# Mutating a minibinder against an antitoxin

Target, Antitoxin: MYDKSLVFEILSQVENSIQITLKRFEVVDDVDYFTNTSIGMEKLDSICMQLIAIGESLKNIDKITNKELLEKYPQIDWKGAKGMRDIISHHYFDIDAKEIYDVCDTKLESLLETIKLIKQEL

Starting binder: SLTPEEFRENLPDFLPRLAALVAALRRYGFTDDEVGRQAFISLHNFLTMQAFKIFGDDADDAVERRRERRRARGEDDDDAAASF

Here is the predicted structure of the unmutated complex.
Amino acid sequence: MYDKSLVFEILSQVENSIQITLKRFEVVDDVDYFTNTSIGMEKLDSICMQLIAIGESLKNIDKITNKELLEKYPQIDWKGAKGMRDIISHHYFDIDAKEIYDVCDTKLESLLETIKLIKQEL
Amino acid sequence: SLTPEEFRENLPDFLPRLAALVAALRRYGFTDDEVGRQAFISLHNFLTMQAFKIFGDDADDAVERRRERRRARGEDDDDAAASF
């Protein structure tokens, strides 16, 4: 058996990371915002940092739970979510702003709701 | 929030949680680097969430405003996001 208090705490950090990302994304009306100004590029960088943190934290949850927790919630592509760290790091100077925009615009809300559900059922 | 009083109240609750996180990760055999990265995430997120309370809306409000914008655009979130 795994430490549920530890997993709950890491899930809380994932929840916080998603909320921070969504707050930073709220002013982003289109993908060109990320690349048109230095302020927009700073938003992109800070969002990328949070996406890396989410991936790292999910990998740690899988390590603690022996991959037996997250897979109970198949509505989320956990391999994709964990892989964001490697994708962003590999393409650091060639980050696809459109891909980051699409993740923020289409994936983060359902991830947040699922993290909240996992915490409730843990 | 980050009034001086509220920060003082939030910090004492956070510090033991951070210490417990570090200790638990070490017991699970995570490397010092892995423990450090998770602890950094926790600390950074705590400080950022406190700053949001001082200077802006709560993060939950941001999620709801995004839902409202998507509804206003007529977008549905269910099929274009099949993979992460």

All structures and binding outcomes described here are computed predictions, and none has been measured.

## Step 1: N45T + V63A

Is N45T + V63A beneficial, detrimental or neutral?

It is predicted to be detrimental. In binder helix 2, N45 hydrogen-bonds to target S17, Q50 and the Q13 backbone, whereas threonine only rests against target S17 and I20. In helix 3, A63 loses valine's contact with target L22, and the pose shifts. Either loss could matter. The starting design remains the current lead, on which the next mutations are made.

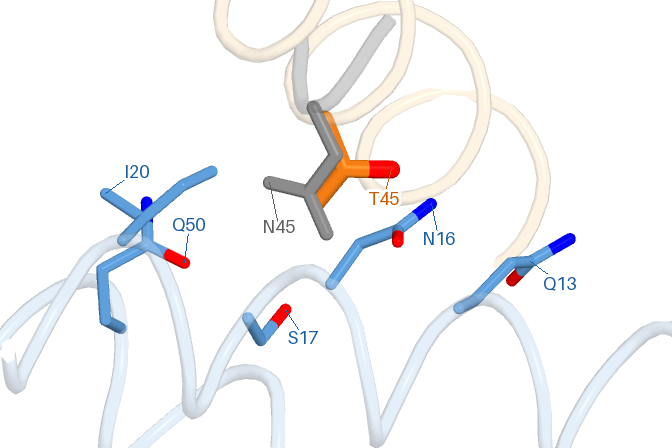
N45T is shown with the old side chain gray, the new one orange, and target Q13, N16, S17, I20 and Q50 blue. Throughout, dashed lines are the polar contacts of just the one model drawn; the text follows the consensus of the predictions, so the two can differ.

## Step 2: L25T + A59Y

Does L25T + A59Y favor or disfavor complex formation?

The prediction strongly disfavors it. Binder L25, in helix 1, normally meets target L6, and A59, in helix 3, meets target Q19. Threonine may weaken a hydrophobic patch and tyrosine may crowd its site, but the variant has no reliable pose for checking either idea. Both are dropped.

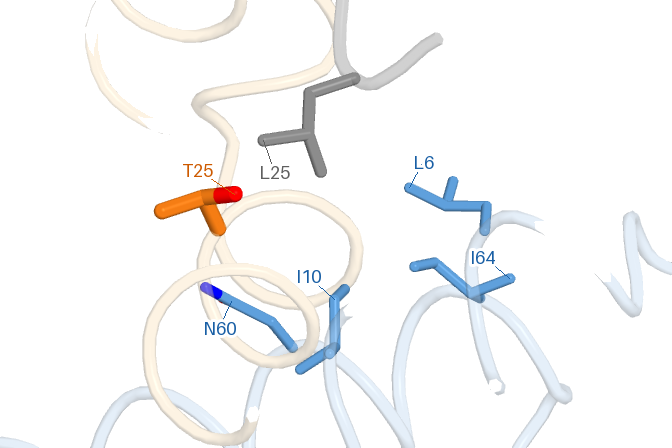
L25T is overlaid on the earlier pose, beside target L6, I10, N60 and I64.

## Step 3: N45K + F52W

What happens to binding with N45K + F52W?

Predicted binding goes down, so neither is kept. Binder K45 still hydrogen-bonds to target S17 and Q50 but misses the Q13 backbone. Also in helix 2, W52 touches target I20 but loses K23, and binder S42 stops nestling against target Q13. The larger side chains may fit this surface less closely.

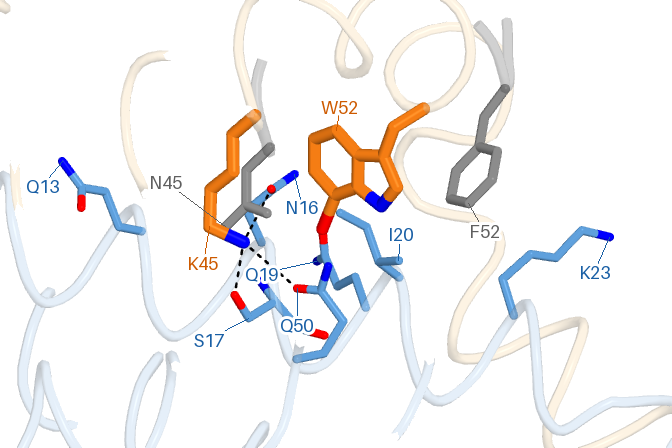
N45K + F52W appears with target residues including Q13, S17, I20, K23 and Q50.

## Step 4: V63M + R67K

Does V63M + R67K count as helpful, harmful or neutral?

It is roughly neutral in the prediction, and the current lead stays. These helix 3 mutations give up V63's contact with target L22 and R67's salt bridge to target E109. Both interactions therefore seem dispensable here, which hints that N45T is the costlier part of step 1.

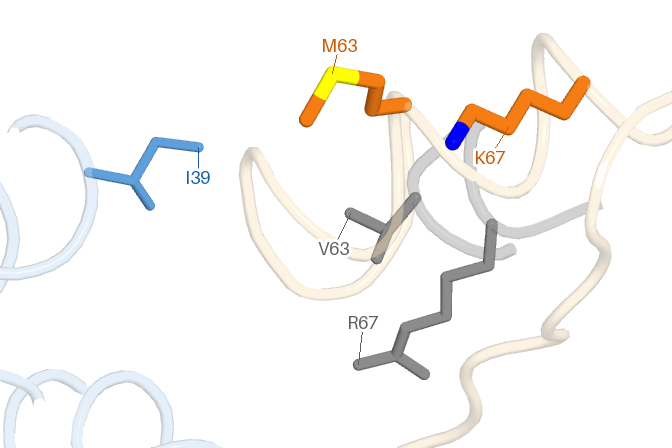
V63M + R67K is shown with target I39, the old binder overlaid on the new pose.

## Step 5: D58S

Is complex formation favored or disfavored by D58S?

It is predicted to be favored, and D58S joins the current lead. Binder D58, early in helix 3, has no lasting target contact, and serine only grazes target K23, so contacts explain little. Removing a charge between binder D57 and D60 may ease repulsion within the binder.

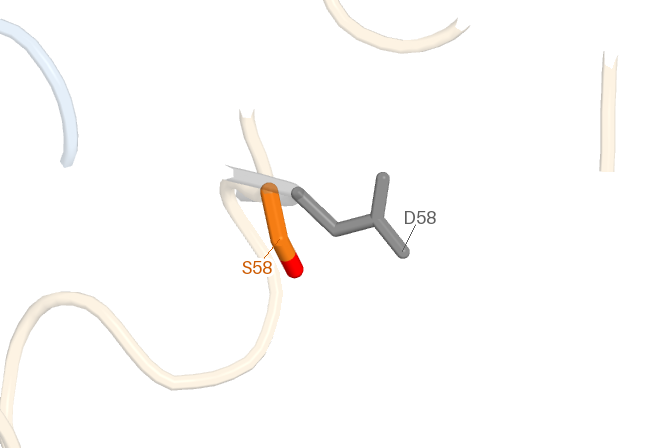
D58S is shown with no target residue close enough to draw.

## Step 6: Y28R + D60E

How does binding respond to Y28R + D60E?

It is expected to stay about level, and neither mutation is adopted. In binder helix 1, R28 gives up tyrosine's contacts with target D3 and L6 but hydrogen-bonds to the backbone of target K63 and I64. In helix 3, E60 forms a salt bridge with target K116. Gains and losses may cancel.

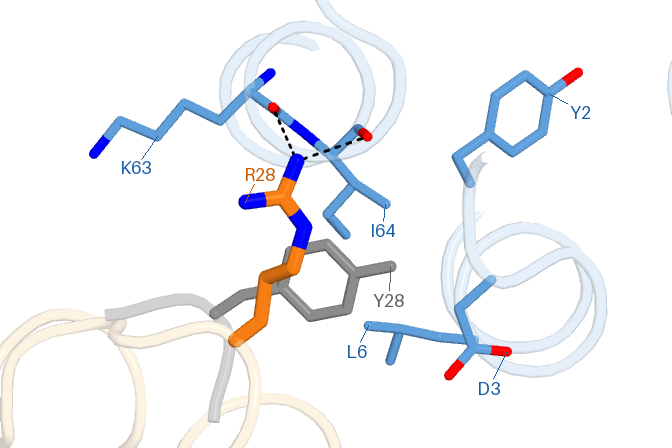
Y28R is drawn among target Y2, D3, L6, K63 and I64.

## Step 7: S42A + D60Q

Which describes S42A + D60Q: beneficial, detrimental or neutral?

Beneficial, by prediction, and both enter the current lead. In binder helix 2, A42 touches target Q13 as serine does. Binder Q60 brushes target L112, E113 and K116 instead of Q19.

The clearer changes lie elsewhere: binder loop residue I54 replaces F52 against target I20 and K23, and binder R70 gains a salt bridge to target D105. This repacking may underlie the gain, though neither mutation can be credited alone.

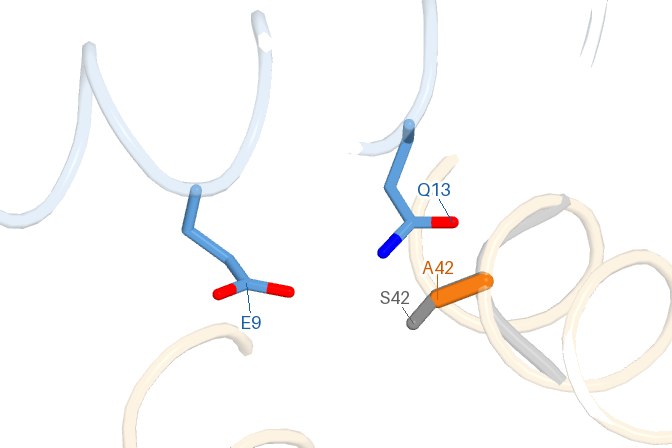
S42A is shown beside target E9 and Q13.

## Step 8: R17Y + R65E

Does R17Y + R65E make the complex more or less favorable?

The modelled complex is far less favorable, so the pair is dropped. In binder helix 1, Y17 trades a salt bridge with target E9 for hydrogen bonds to E9 and Q13. In helix 3, E65 loses the salt bridge to target E26, which may now repel it. Binder I54 also leaves its patch. Both mutations remove positive charge facing target glutamates, a plausible shared cause.

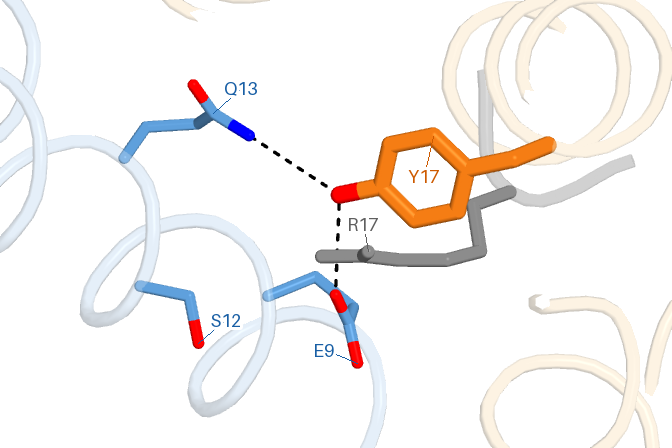
R17Y appears with target E9, S12 and Q13.

## Step 9: P12E

What does P12E do to binding?

It lowers predicted binding and is not kept. Neither proline nor glutamate at this helix 1 position holds a target contact, so there is no direct explanation. Elsewhere, binder F52 takes back target I20 and K23 from I54, and a new salt bridge from binder D57 to target K23 apparently fails to compensate.

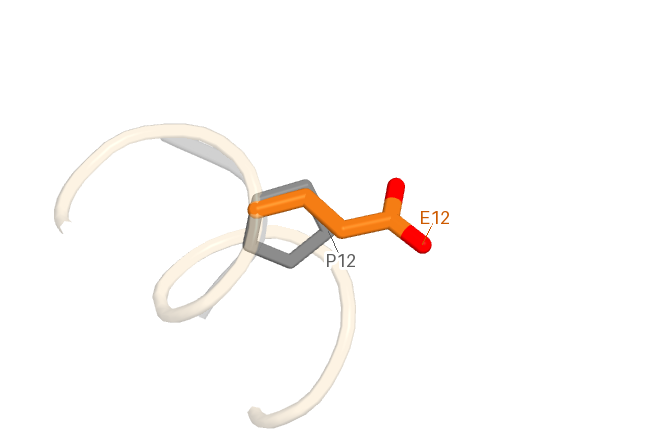
P12E is shown with no target residue near enough to include.

## Step 10: A59I

Is A59I a benefit, a detriment or neither?

It is a predicted detriment, so alanine stays. Binder A59 fits against target Q19 and L22, while isoleucine meets Q19 and K23, and binder F52 again displaces I54. A bulky, branched side chain may keep the start of helix 3 from settling as it does with alanine.

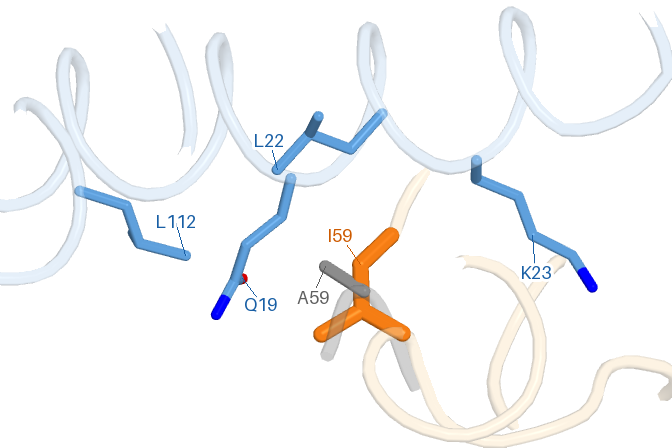
A59I is drawn with target Q19, L22, K23 and L112.

## Step 11: N45L + R66W

Is association with the target favored or disfavored by N45L + R66W?

It is computed to be strongly disfavored, and both are discarded. Leucine is close to asparagine in size but cannot make binder N45's side-chain hydrogen bonds. In helix 3, W66 still lies against target F25 but loses arginine's salt bridge to target D105 and its hydrogen bonds to target Y101 and the V28 backbone. Nonpolar contact seems a poor substitute, though each mutation's share is unknown.

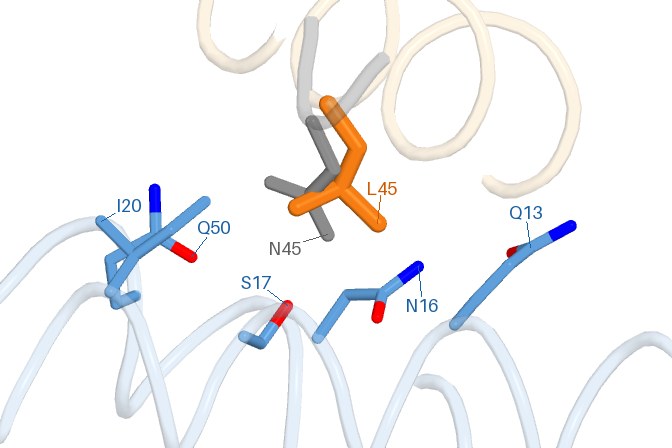
N45L sits among target Q13, N16, S17, I20 and Q50.

## Step 12: Q60L

Which way does binding move with Q60L?

Down, in the prediction, so glutamine stays. Binder Q60 only skims the target, and leucine finds no steady partner. Binder I54 yields to F52 and R66 loses contact with target E26, although binder R67 gains a salt bridge to target E113. A polar side chain may better suit this charged edge of the interface.

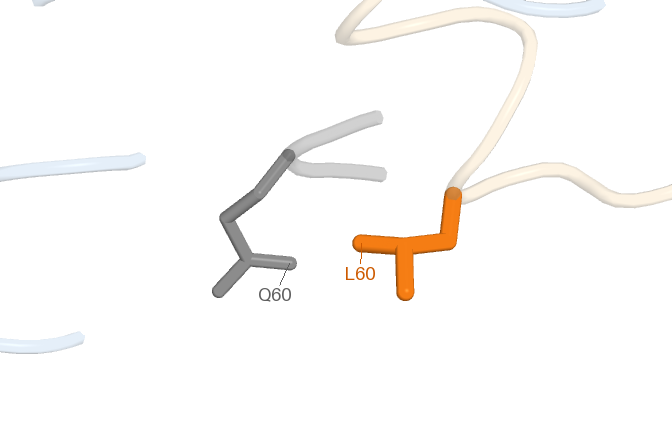
Q60L is shown with the old binder overlaid on the new pose and no target residue in range.

## Step 13: L25W + R67L

Should L25W + R67L be called beneficial, detrimental or neutral?

It is predicted to be severely detrimental and is set aside. With no dependable pose, the reasons are tentative. Binder W25 may be too large for the site at target L6, and L67 cannot form a salt bridge with target E109. Step 4 tolerates losing that bridge, so suspicion falls more on position 25.

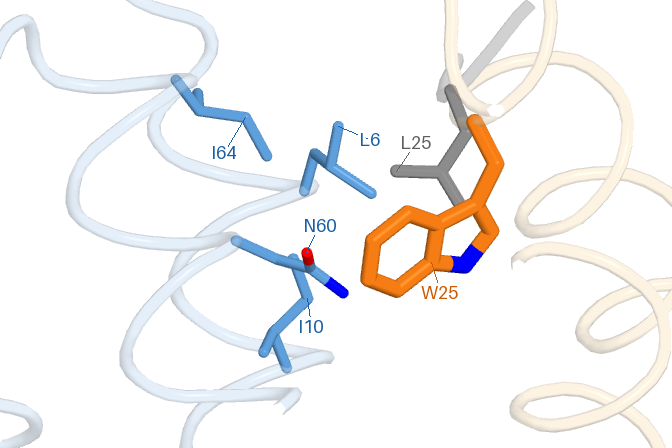
L25W appears with target L6, I10, N60 and I64.

## Step 14: S58T

Does S58T favor or disfavor formation of the complex?

Neither, as predicted formation is about unchanged, and the current lead keeps serine. Binder T58 has the same glancing contact with target K23, while binder I54 also reaches target Q19. Either small, uncharged hydroxyl side chain appears acceptable here.

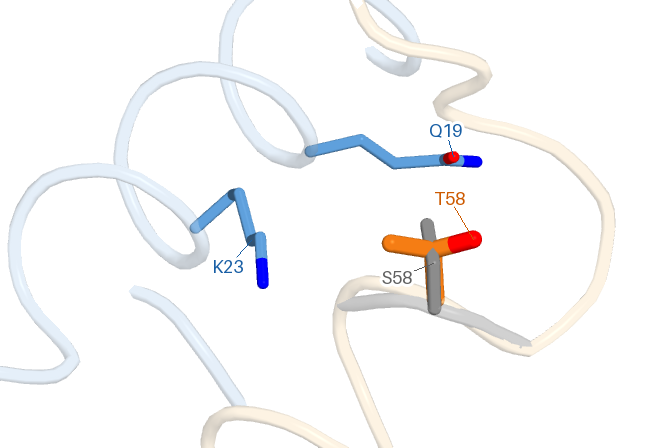
S58T is shown near target Q19 and K23.

## Step 15: R65H

What becomes of binding in the R65H variant?

It is expected to fall, so arginine stays. Histidine, shorter and mostly uncharged, loses binder R65's close contact and salt bridge with target E26, and binder I54 again gives way to F52. This single mutation supports the idea that reaching E26 outweighs arginine's nearness to the positive target K23.

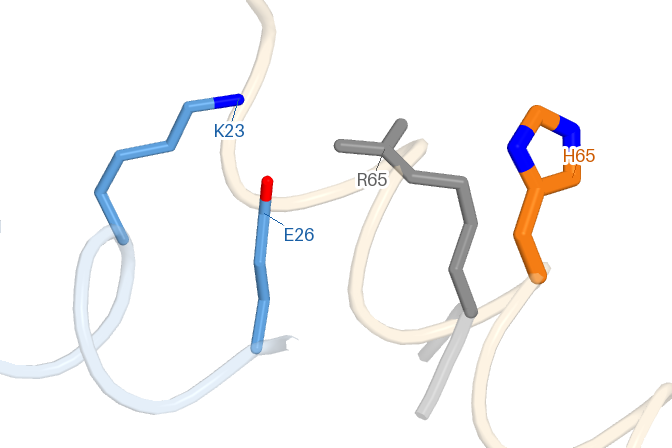
R65H is drawn beside target K23 and E26.

## Step 16: N45S + R69Y

Is the effect of N45S + R69Y helpful, harmful or neutral?

The computed effect is very harmful, and neither is retained. Binder S45 makes only faint contacts, probably being too short for asparagine's hydrogen bonds. In helix 3, Y69 bonds to the backbone of target D29, but the salt bridges from binder R69 and R73 to that aspartate disappear. Either site could account for the decline.

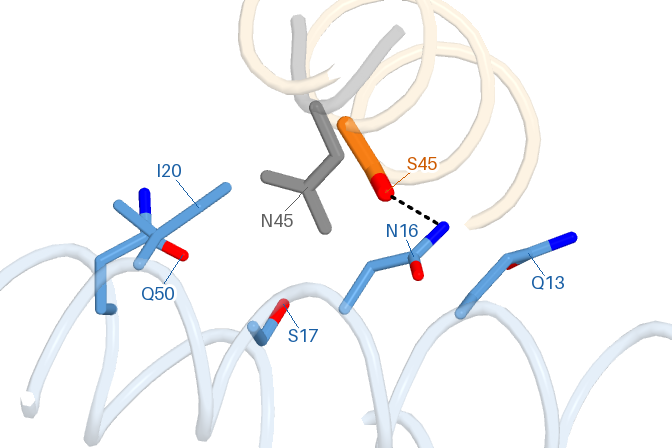
N45S appears among target Q13, N16, S17, I20 and Q50.

## Step 17: A82T

Is the complex favored or disfavored with A82T?

It is predicted to be disfavored, leaving the current lead unchanged. Near the binder's C terminus, the A82 backbone hydrogen-bonds to target K107, and T82 loses that link. Threonine suits helices less well than alanine and may alter the local backbone. Binder F52 also replaces I54 once more.

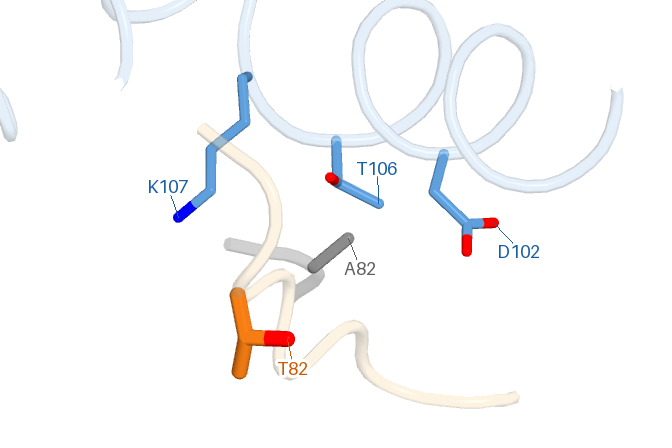
A82T is shown with target D102, T106 and K107.

## Step 18: F55N + E64R

What happens to binding with F55N + E64R?

Predicted binding goes up, and both join the current lead. Binder N55, in the loop before helix 3, only brushes target Q19, and position 64 has no steady target contact before or after, so the effect looks indirect. Binder I54 extends its contact to target Q19, while binder R70 swaps its salt bridge with target D105 for hydrogen bonds to target Y101 and the D29 backbone. Which mutation is responsible is unresolved.

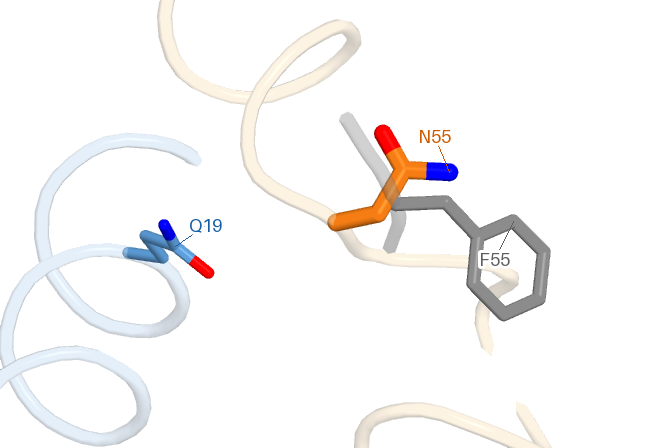
F55N is drawn beside target Q19.

## The design with S42A + F55N + D58S + D60Q + E64R

The best design overall is: SLTPEEFRENLPDFLPRLAALVAALRRYGFTDDEVGRQAFIALHNFLTMQAFKINGDSAQDAVRRRRERRRARGEDDDDAAASF

It is predicted to bind far better than the starting design, with a confidently modelled interface.

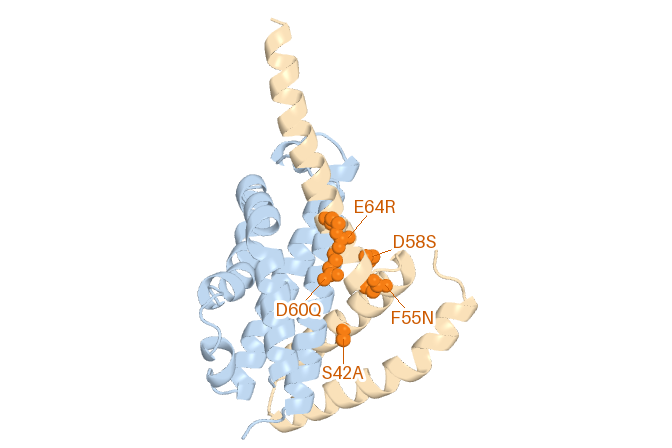
The whole final complex shows the target in pale blue, the binder in pale orange, and side chains that differ from the start as orange spheres.

## What does this target want from a binder?

In helix 2, the predictions favor asparagine at 45, hydrogen-bonded to target S17, Q50 and the Q13 backbone. Variants carrying threonine, lysine, leucine or serine all fare worse, though each has a second mutation. In helix 1, with the same caveat, they favor a medium-sized hydrophobic L25 against target L6 and a positive R17 facing target E9.

Along helix 3, they favor arginines that reach the target's acidic residues: R65 to E26 most clearly, and probably R66 to D105 and R69 to D29. They also prefer alanine at binder positions 59 and 82, serine or threonine over aspartate at 58, and glutamine over leucine at 60. Binder I54 resting on target I20 and K23 accompanies the best designs, although it may be a sign of good fit rather than its cause.

The predicted gains come from positions with little direct contact, where mutations leave the central interactions intact. The changes to avoid are stripping hydrogen bonds from binder position 45, removing the favored arginines, adding bulk at 59 and, probably, departing far from leucine's size and character at 25.